# Side-chain substitutions in a minibinder against an Alteromonadales orphan protein

Target, an orphan protein from Alteromonadales: METTEITKAQLLALLTSWKLGEIDAEALQNWMVTHYDPPEVKIGTGEAEWTQEAMNIVMNEYEIAKIAKFRLDNAQYAIDFVNCIESNFNQTKHLFIQDGFSD

Starting design, a 68-residue minibinder: SLAELLRGLSEKEQISVAKEAKDILRDIYEELVKKIGRKPEFREFLPYRRAVYLKLVREAIEEARKNQ

Computed backbone of the complex, before any changes:
Amino acid sequence: METTEITKAQLLALLTSWKLGEIDAEALQNWMVTHYDPPEVKIGTGEAEWTQEAMNIVMNEYEIAKIAKFRLDNAQYAIDFVNCIESNFNQTKHLFIQDGFSD
Amino acid sequence: SLAELLRGLSEKEQISVAKEAKDILRDIYEELVKKIGRKPEFREFLPYRRAVYLKLVREAIEEARKNQ
């Protein structure tokens, strides 16, 4: 099956699996590597701009970061960011980038 | 798509491509930060990502053909 889009639900399911320890950090990163290919693979089609932006940021950061910086106990910051609303986009982005993802 | 090409490689090849890509892209990222004075947005980084992965995937495919 050709993958032409990544939905909000798909990304959340993957992040939740990582949070629950069902997949390891290497599996998470490999998924990001093999699925993050905009605009050819559409990200969050039909979602609000801030949700699409959050999805792009989350997928990009997990793809390029060193595995040693992946922190299971901070997976919720990523989930909250993907689930952001317009009014808390900047707050949830800050938490994901600064406090949850390392540094 | 590049993602489909990557998934067509074996898991060992995918890991090798990703490992090499990350080293190159990390260097490019650091150069971008110096040049623009801030962390680049994903949109500014995506063209470099695509170029690096396409080059490495093509090399991996060519390598596999030589070993046939």

The target site combines nonpolar surface at Val33, Pro38, Ile57 and Ile64 with the acidic side chains of Asp37, Glu40, Glu53, Glu61 and Glu63. The binder meets it with three helices. All structures and effects on binding are a prediction model's estimates, plausible but unmeasured.

Each design is compared with its parent, the best design up to that point. Residues belong to the binder unless assigned to the target.

## Design 1: Thr3 and Tyr43

With threonine in place of Ala3 and tyrosine in place of Arg43, predicted binding is reduced. In the parent, the Ala3 backbone hydrogen-bonds to target Asp37, and Arg43 forms a salt bridge with target Glu53. The variant cannot be placed reliably, perhaps because neutral tyrosine cannot keep that bridge.

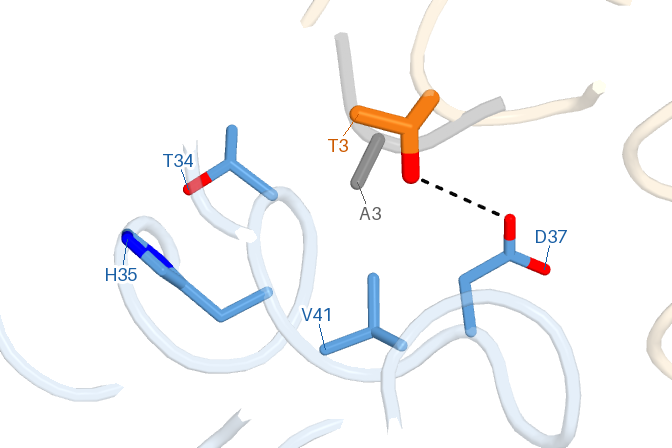
Threonine (orange) in place of Ala3 (gray), with target His35 and Asp37 (blue). Each close-up shows one of several predicted models, with close polar atoms joined by dashes; the text counts only contacts that most of the models share.

## Design 2: Met1 and Val2

Methionine in place of Ser1 and valine in place of Leu2 leave predicted binding essentially unchanged, and the parent is retained. Met1 adds a backbone hydrogen bond to target Glu40, while Val2 keeps one to target Asp37. Reliance on the backbone may explain this tolerance.

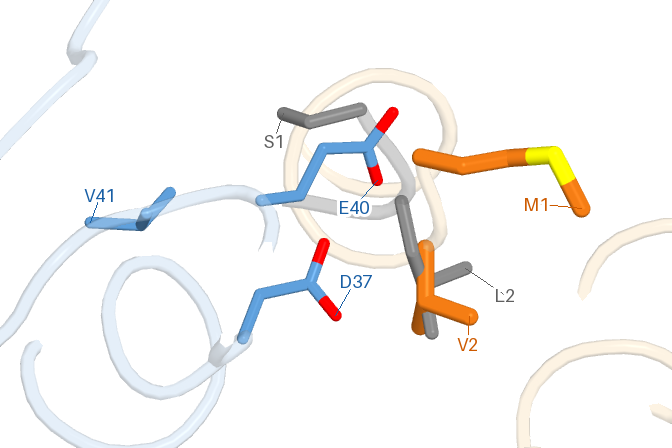
Met1 and Val2 with target Asp37 and Glu40.

## Design 3: Lys7, Asp42 and Ser43

With lysine in place of Arg7, aspartate in place of Phe42 and serine in place of Arg43, predicted affinity decreases sharply. No dependable pose emerges. The original residues contact target Thr34, Ile57 and Glu53, respectively. Adding an acid near target Glu53 while removing its positive partner is probably unfavorable.

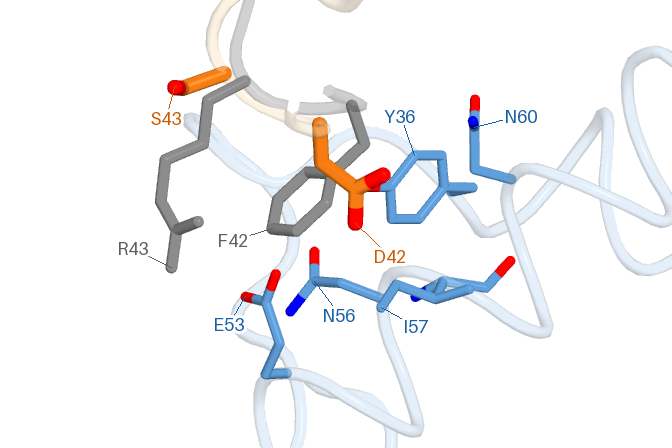
Asp42 and Ser43 with target Glu53, Asn56 and Ile57.

## Design 4: Val2 and Lys43

Valine in place of Leu2 and lysine in place of Arg43 make predicted binding much weaker. The binder's position becomes uncertain. Since design 2 tolerates Val2, suspicion falls on Lys43, which keeps the charge but lacks arginine's reach and hydrogen-bonding geometry.

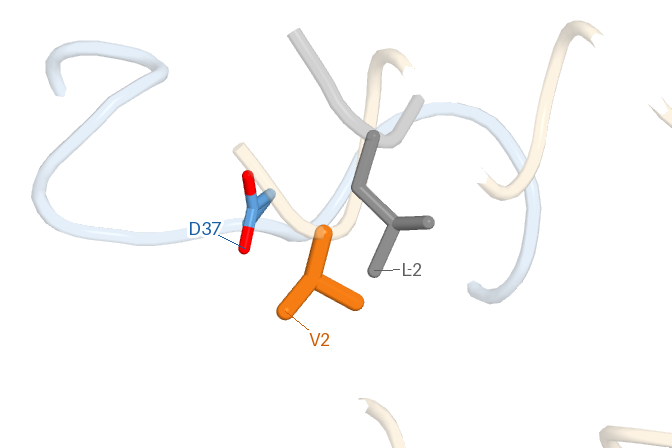
Val2 with target Asp37.

## Design 5: Leu18, Gly39 and Ala41

A design with leucine in place of Ala18, glycine in place of Lys39 and alanine in place of Glu41 is predicted to bind more weakly. Leu18 extends contact from target Val33 to Thr34, and Ala41 removes a like charge near target Glu53. These apparent gains may be outweighed by losses, including the salt bridge from loop residue Lys39 to target Glu61.

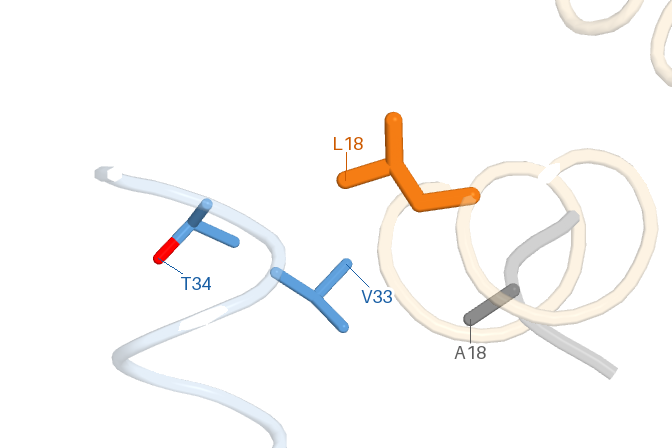
Leu18 with target Val33 and Thr34.

## Design 6: Val2, Leu15 and Phe19

With valine in place of Leu2, leucine in place of Ile15 and phenylalanine in place of Lys19, predicted binding is improved. Two helix 2 positions that lacked stable contacts now join the interface: Leu15 meets target Thr34, and Phe19 covers target Asn30, Val33 and Thr34. The added burial plausibly compensates for losing the Arg43 salt bridge. This design becomes the parent.

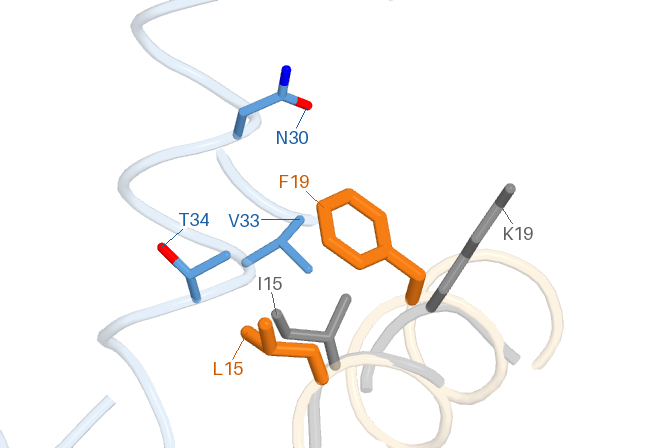
Leu15 and Phe19 with target Asn30, Val33 and Thr34, the earlier binder superposed on the new pose.

## Design 7: Ile19

With isoleucine in place of Phe19, predicted affinity decreases greatly. Ile19 only grazes target Val33, and Leu15 loses target Thr34. Hydrophobicity alone seems insufficient, since the shorter, branched side chain does not span the patch that the ring covers.

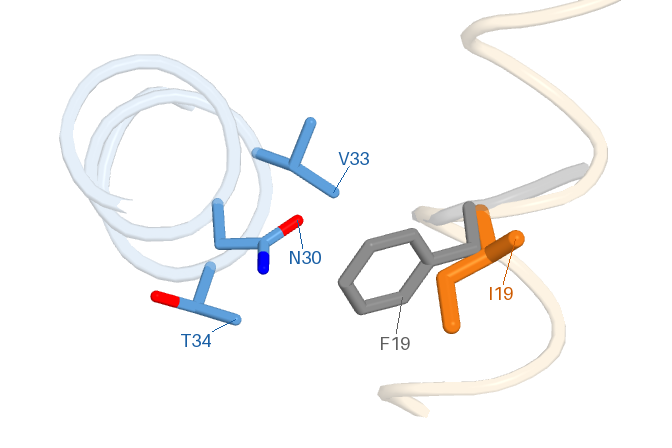
Ile19 with target Asn30, Val33 and Thr34.

## Design 8: Lys18 and Thr50

Lysine in place of Ala18 and threonine in place of Arg50 make predicted binding much stronger. Whereas alanine scarcely reaches the target, Lys18 lies along target Val33 and Thr34, hydrogen-bonds to the latter's backbone and forms a salt bridge with target Asp37. Thr50 gives up most of its predecessor's contact with target Pro39, so lysine is the likelier contributor, although the two are not separated here. Both are carried forward.

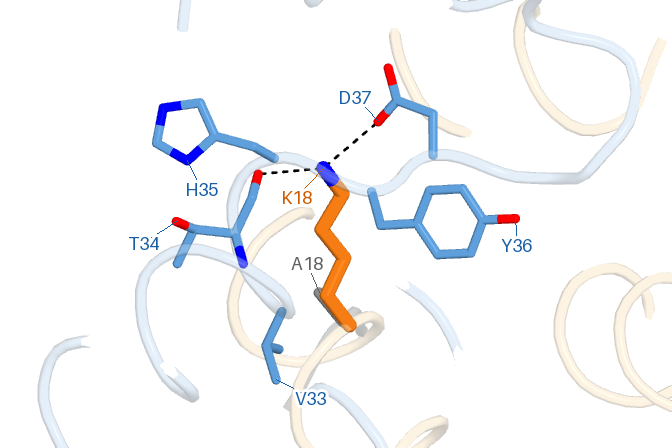
Lys18 with target Val33, Thr34 and Asp37.

## Design 9: Tyr45

With tyrosine in place of Phe45, predicted affinity is about the same. The residue gains a hydrogen bond to target Asn60 but loses contact with target Ile64, apparently an even exchange. The parent keeps phenylalanine.

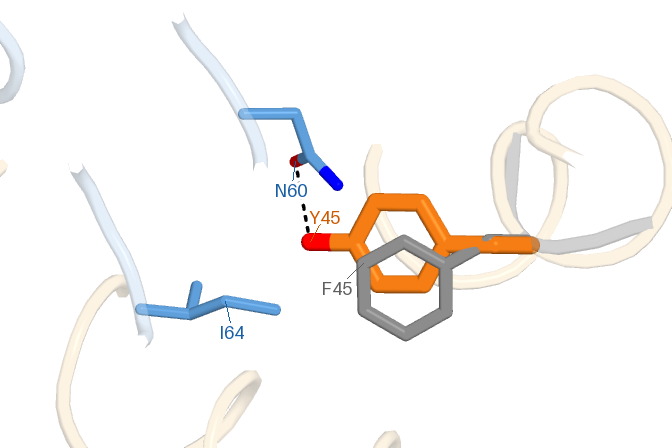
Tyr45 with target Asn60 and Ile64.

## Design 10: Glu15, Glu22 and Gly25

A design with glutamate in place of both Leu15 and Lys22, and glycine in place of Leu25, is far less likely to bind, by the model. Its placement is unresolved. In the parent, Leu15 rests against target Met1 and Thr34, and Lys22 against target Val33 and Glu63. Lost packing, repulsion from target Glu63 and glycine's tendency to destabilize helices could all contribute.

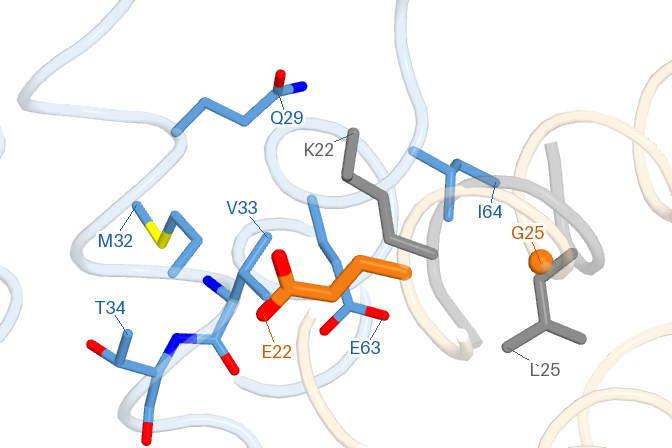
Glu22 and Gly25, superposed on the parent's pose, with target Val33, Glu63 and Ile64.

## Design 11: Phe18

With phenylalanine in place of Lys18, predicted binding is greatly reduced. The ring still contacts target Val33 and Thr34, but supplies neither the hydrogen bond nor the salt bridge to target Asp37. This suggests that lysine's charged tip matters more than bulk here.

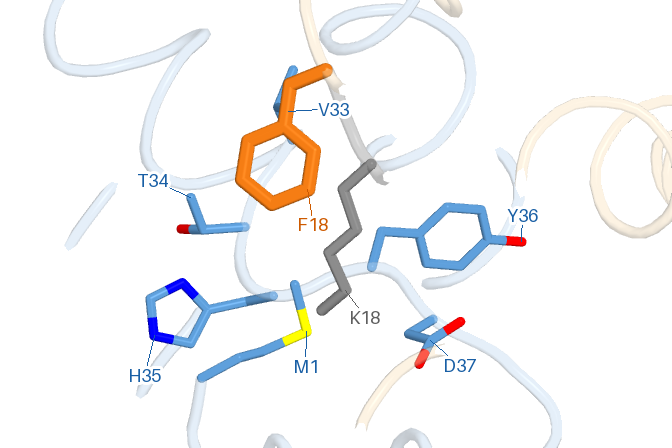
Phe18 with target Val33, Thr34 and Asp37.

## Design 12: Glu1 and Lys11

Glutamate in place of Ser1 and lysine in place of Glu11 give weaker predicted binding. Like serine, Glu1 sits against target Glu40, but it brings a negative charge that probably repels this neighbor. Lys11 loses contact with target Met1 and only brushes target Glu2.

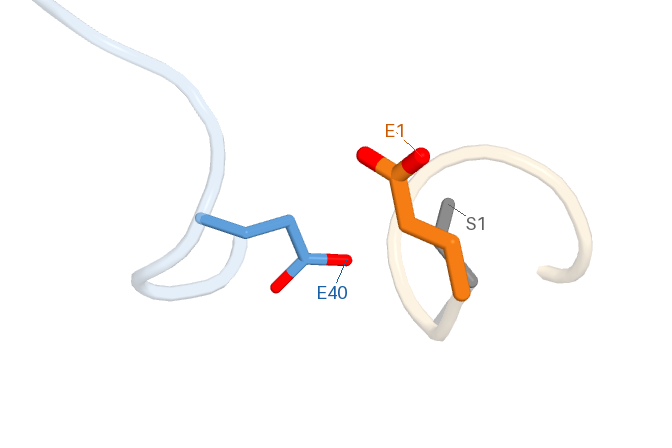
Glu1 with target Glu40.

## Design 13: Gly19, Gln26 and His42

With glycine in place of Phe19, glutamine in place of Arg26 and histidine in place of Phe42, the binder is predicted to bind far more weakly. Gly19 forfeits nearly all the ring's packing, echoing design 7. Gln26 loses contact with target Lys66 and a hydrogen bond to the target Ile64 backbone, whereas His42 keeps its predecessor's neighbors. Their individual effects remain unknown.

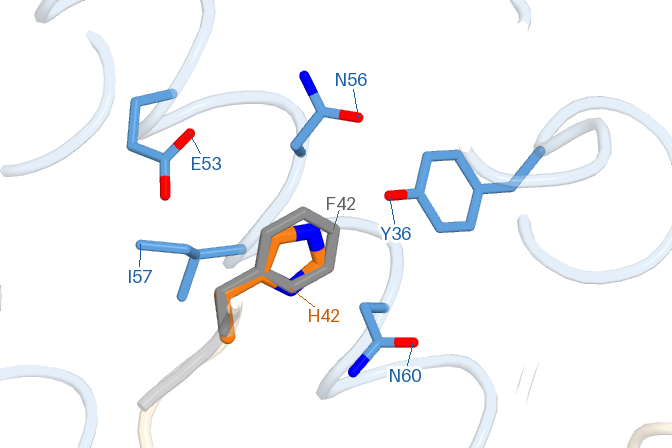
His42 with target Asn56, Ile57 and Asn60.

## Design 14: Arg30 and Glu53

With arginine in place of Glu30 and glutamate in place of Tyr53, predicted affinity decreases steeply. Arg30 pairs with target Asp103, but turns the salt bridge with target Lys66 into a meeting of like charges. Position 53 trades packing against target Pro38 for an acid near target Asp37. Repulsion at both sites is a reasonable explanation.

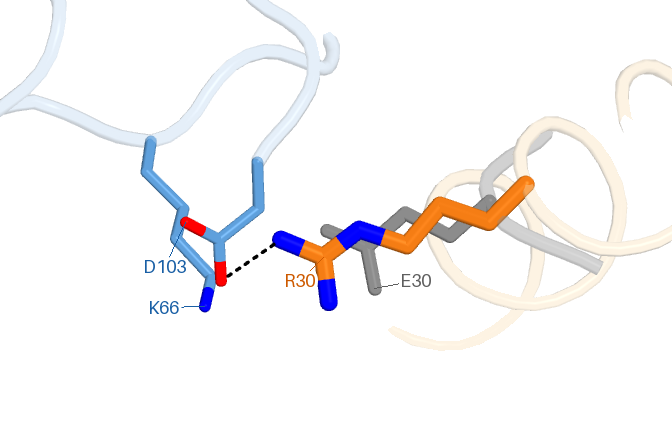
Arg30 with target Lys66 and Asp103.

## Design 15: Asn49 and Tyr50

Asparagine in place of Arg49 and tyrosine in place of Thr50 leave predicted binding much reduced. Short, neutral Asn49 keeps the hydrogen bond to target Asn60, but loses the salt bridge to target Glu63 and packing against target Tyr36 and Pro39. Tyr50 contacts that proline, yet the binder shifts, suggesting that Arg49 helps anchor helix 3.

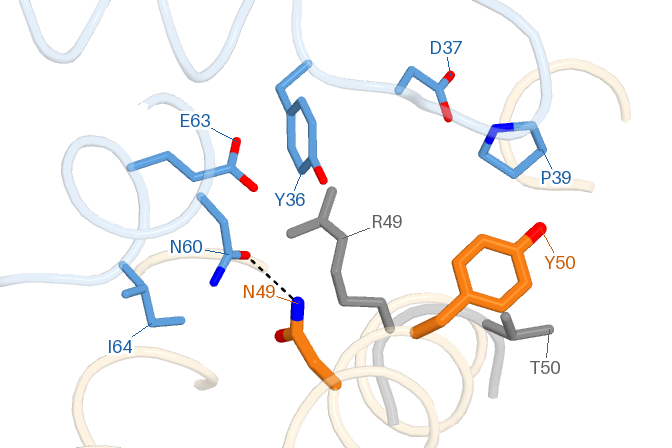
Asn49 and Tyr50 with target Pro39, Asn60 and Glu63.

## Design 16: Pro18 and Met22

With proline in place of Lys18 and methionine in place of Lys22, the model finds binding far less likely. It yields no reliable complex. Positive charges disappear beside target Asp37 and Glu63, and proline may also distort helix 2.

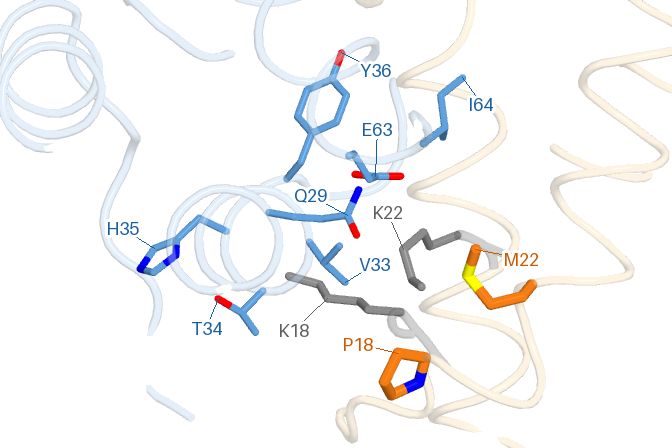
Pro18 and Met22, superposed on the parent's pose, with target Val33, Thr34 and Glu63.

## Design 17: Lys11

With lysine in place of Glu11 alone, the design is predicted to bind more tightly, and the substitution is kept. Position 11 exchanges contact with target Met1 for a marginal approach to target Glu2, while Tyr29 gains packing against target Glu61. These contacts explain little, although a positive charge may suit the acidic surroundings. Comparison with design 12 points to Glu1 as the liability there.

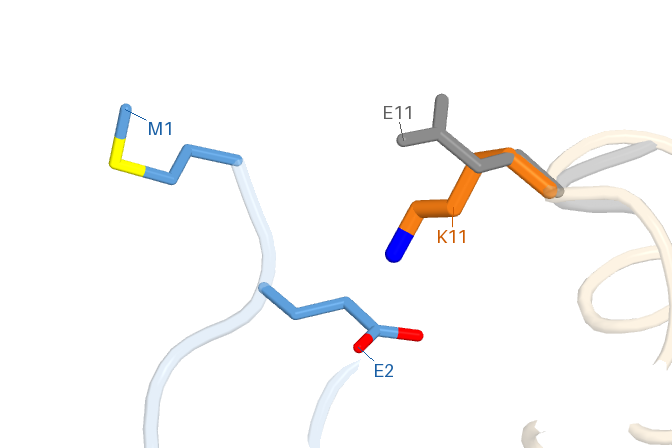
Lys11 with target Met1 and Glu2.

## Final design and the target's preferences

Design 17 is the best overall and is predicted to bind far more tightly than the start. It carries Val2, Lys11, Leu15, Lys18, Phe19 and Thr50.

Final sequence: SVAELLRGLSKKEQLSVKFEAKDILRDIYEELVKKIGRKPEFREFLPYRTAVYLKLVREAIEEARKNQ

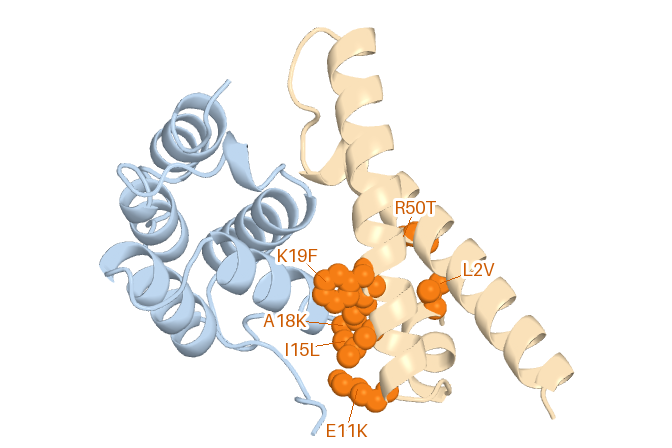
The final complex, with the target pale blue, the binder pale orange and side chains that differ from the start as orange spheres.

The predictions most clearly favor two neighbors on helix 2: lysine at 18, reaching target Asp37, and an aromatic ring at 19, covering target Asn30, Val33 and Thr34. Lysine is also preferred to glutamate at 11. Combined substitutions give less direct support to nonpolar Leu15, Lys22 beside target Glu63, Arg26 bonded to the target backbone, and Glu30 paired with target Lys66.

On helix 3, they favor arginines at 43 and 49, facing target Glu53 and Glu63, and aromatic packing at 42 and 53, again judging from combined substitutions. Position 45 accepts phenylalanine or tyrosine. The predictions argue against shrinking residue 19, removing the charge at 18, placing like charges opposite target Asp37, Glu40, Glu63 or Lys66, and probably against introducing glycine or proline into helix 2.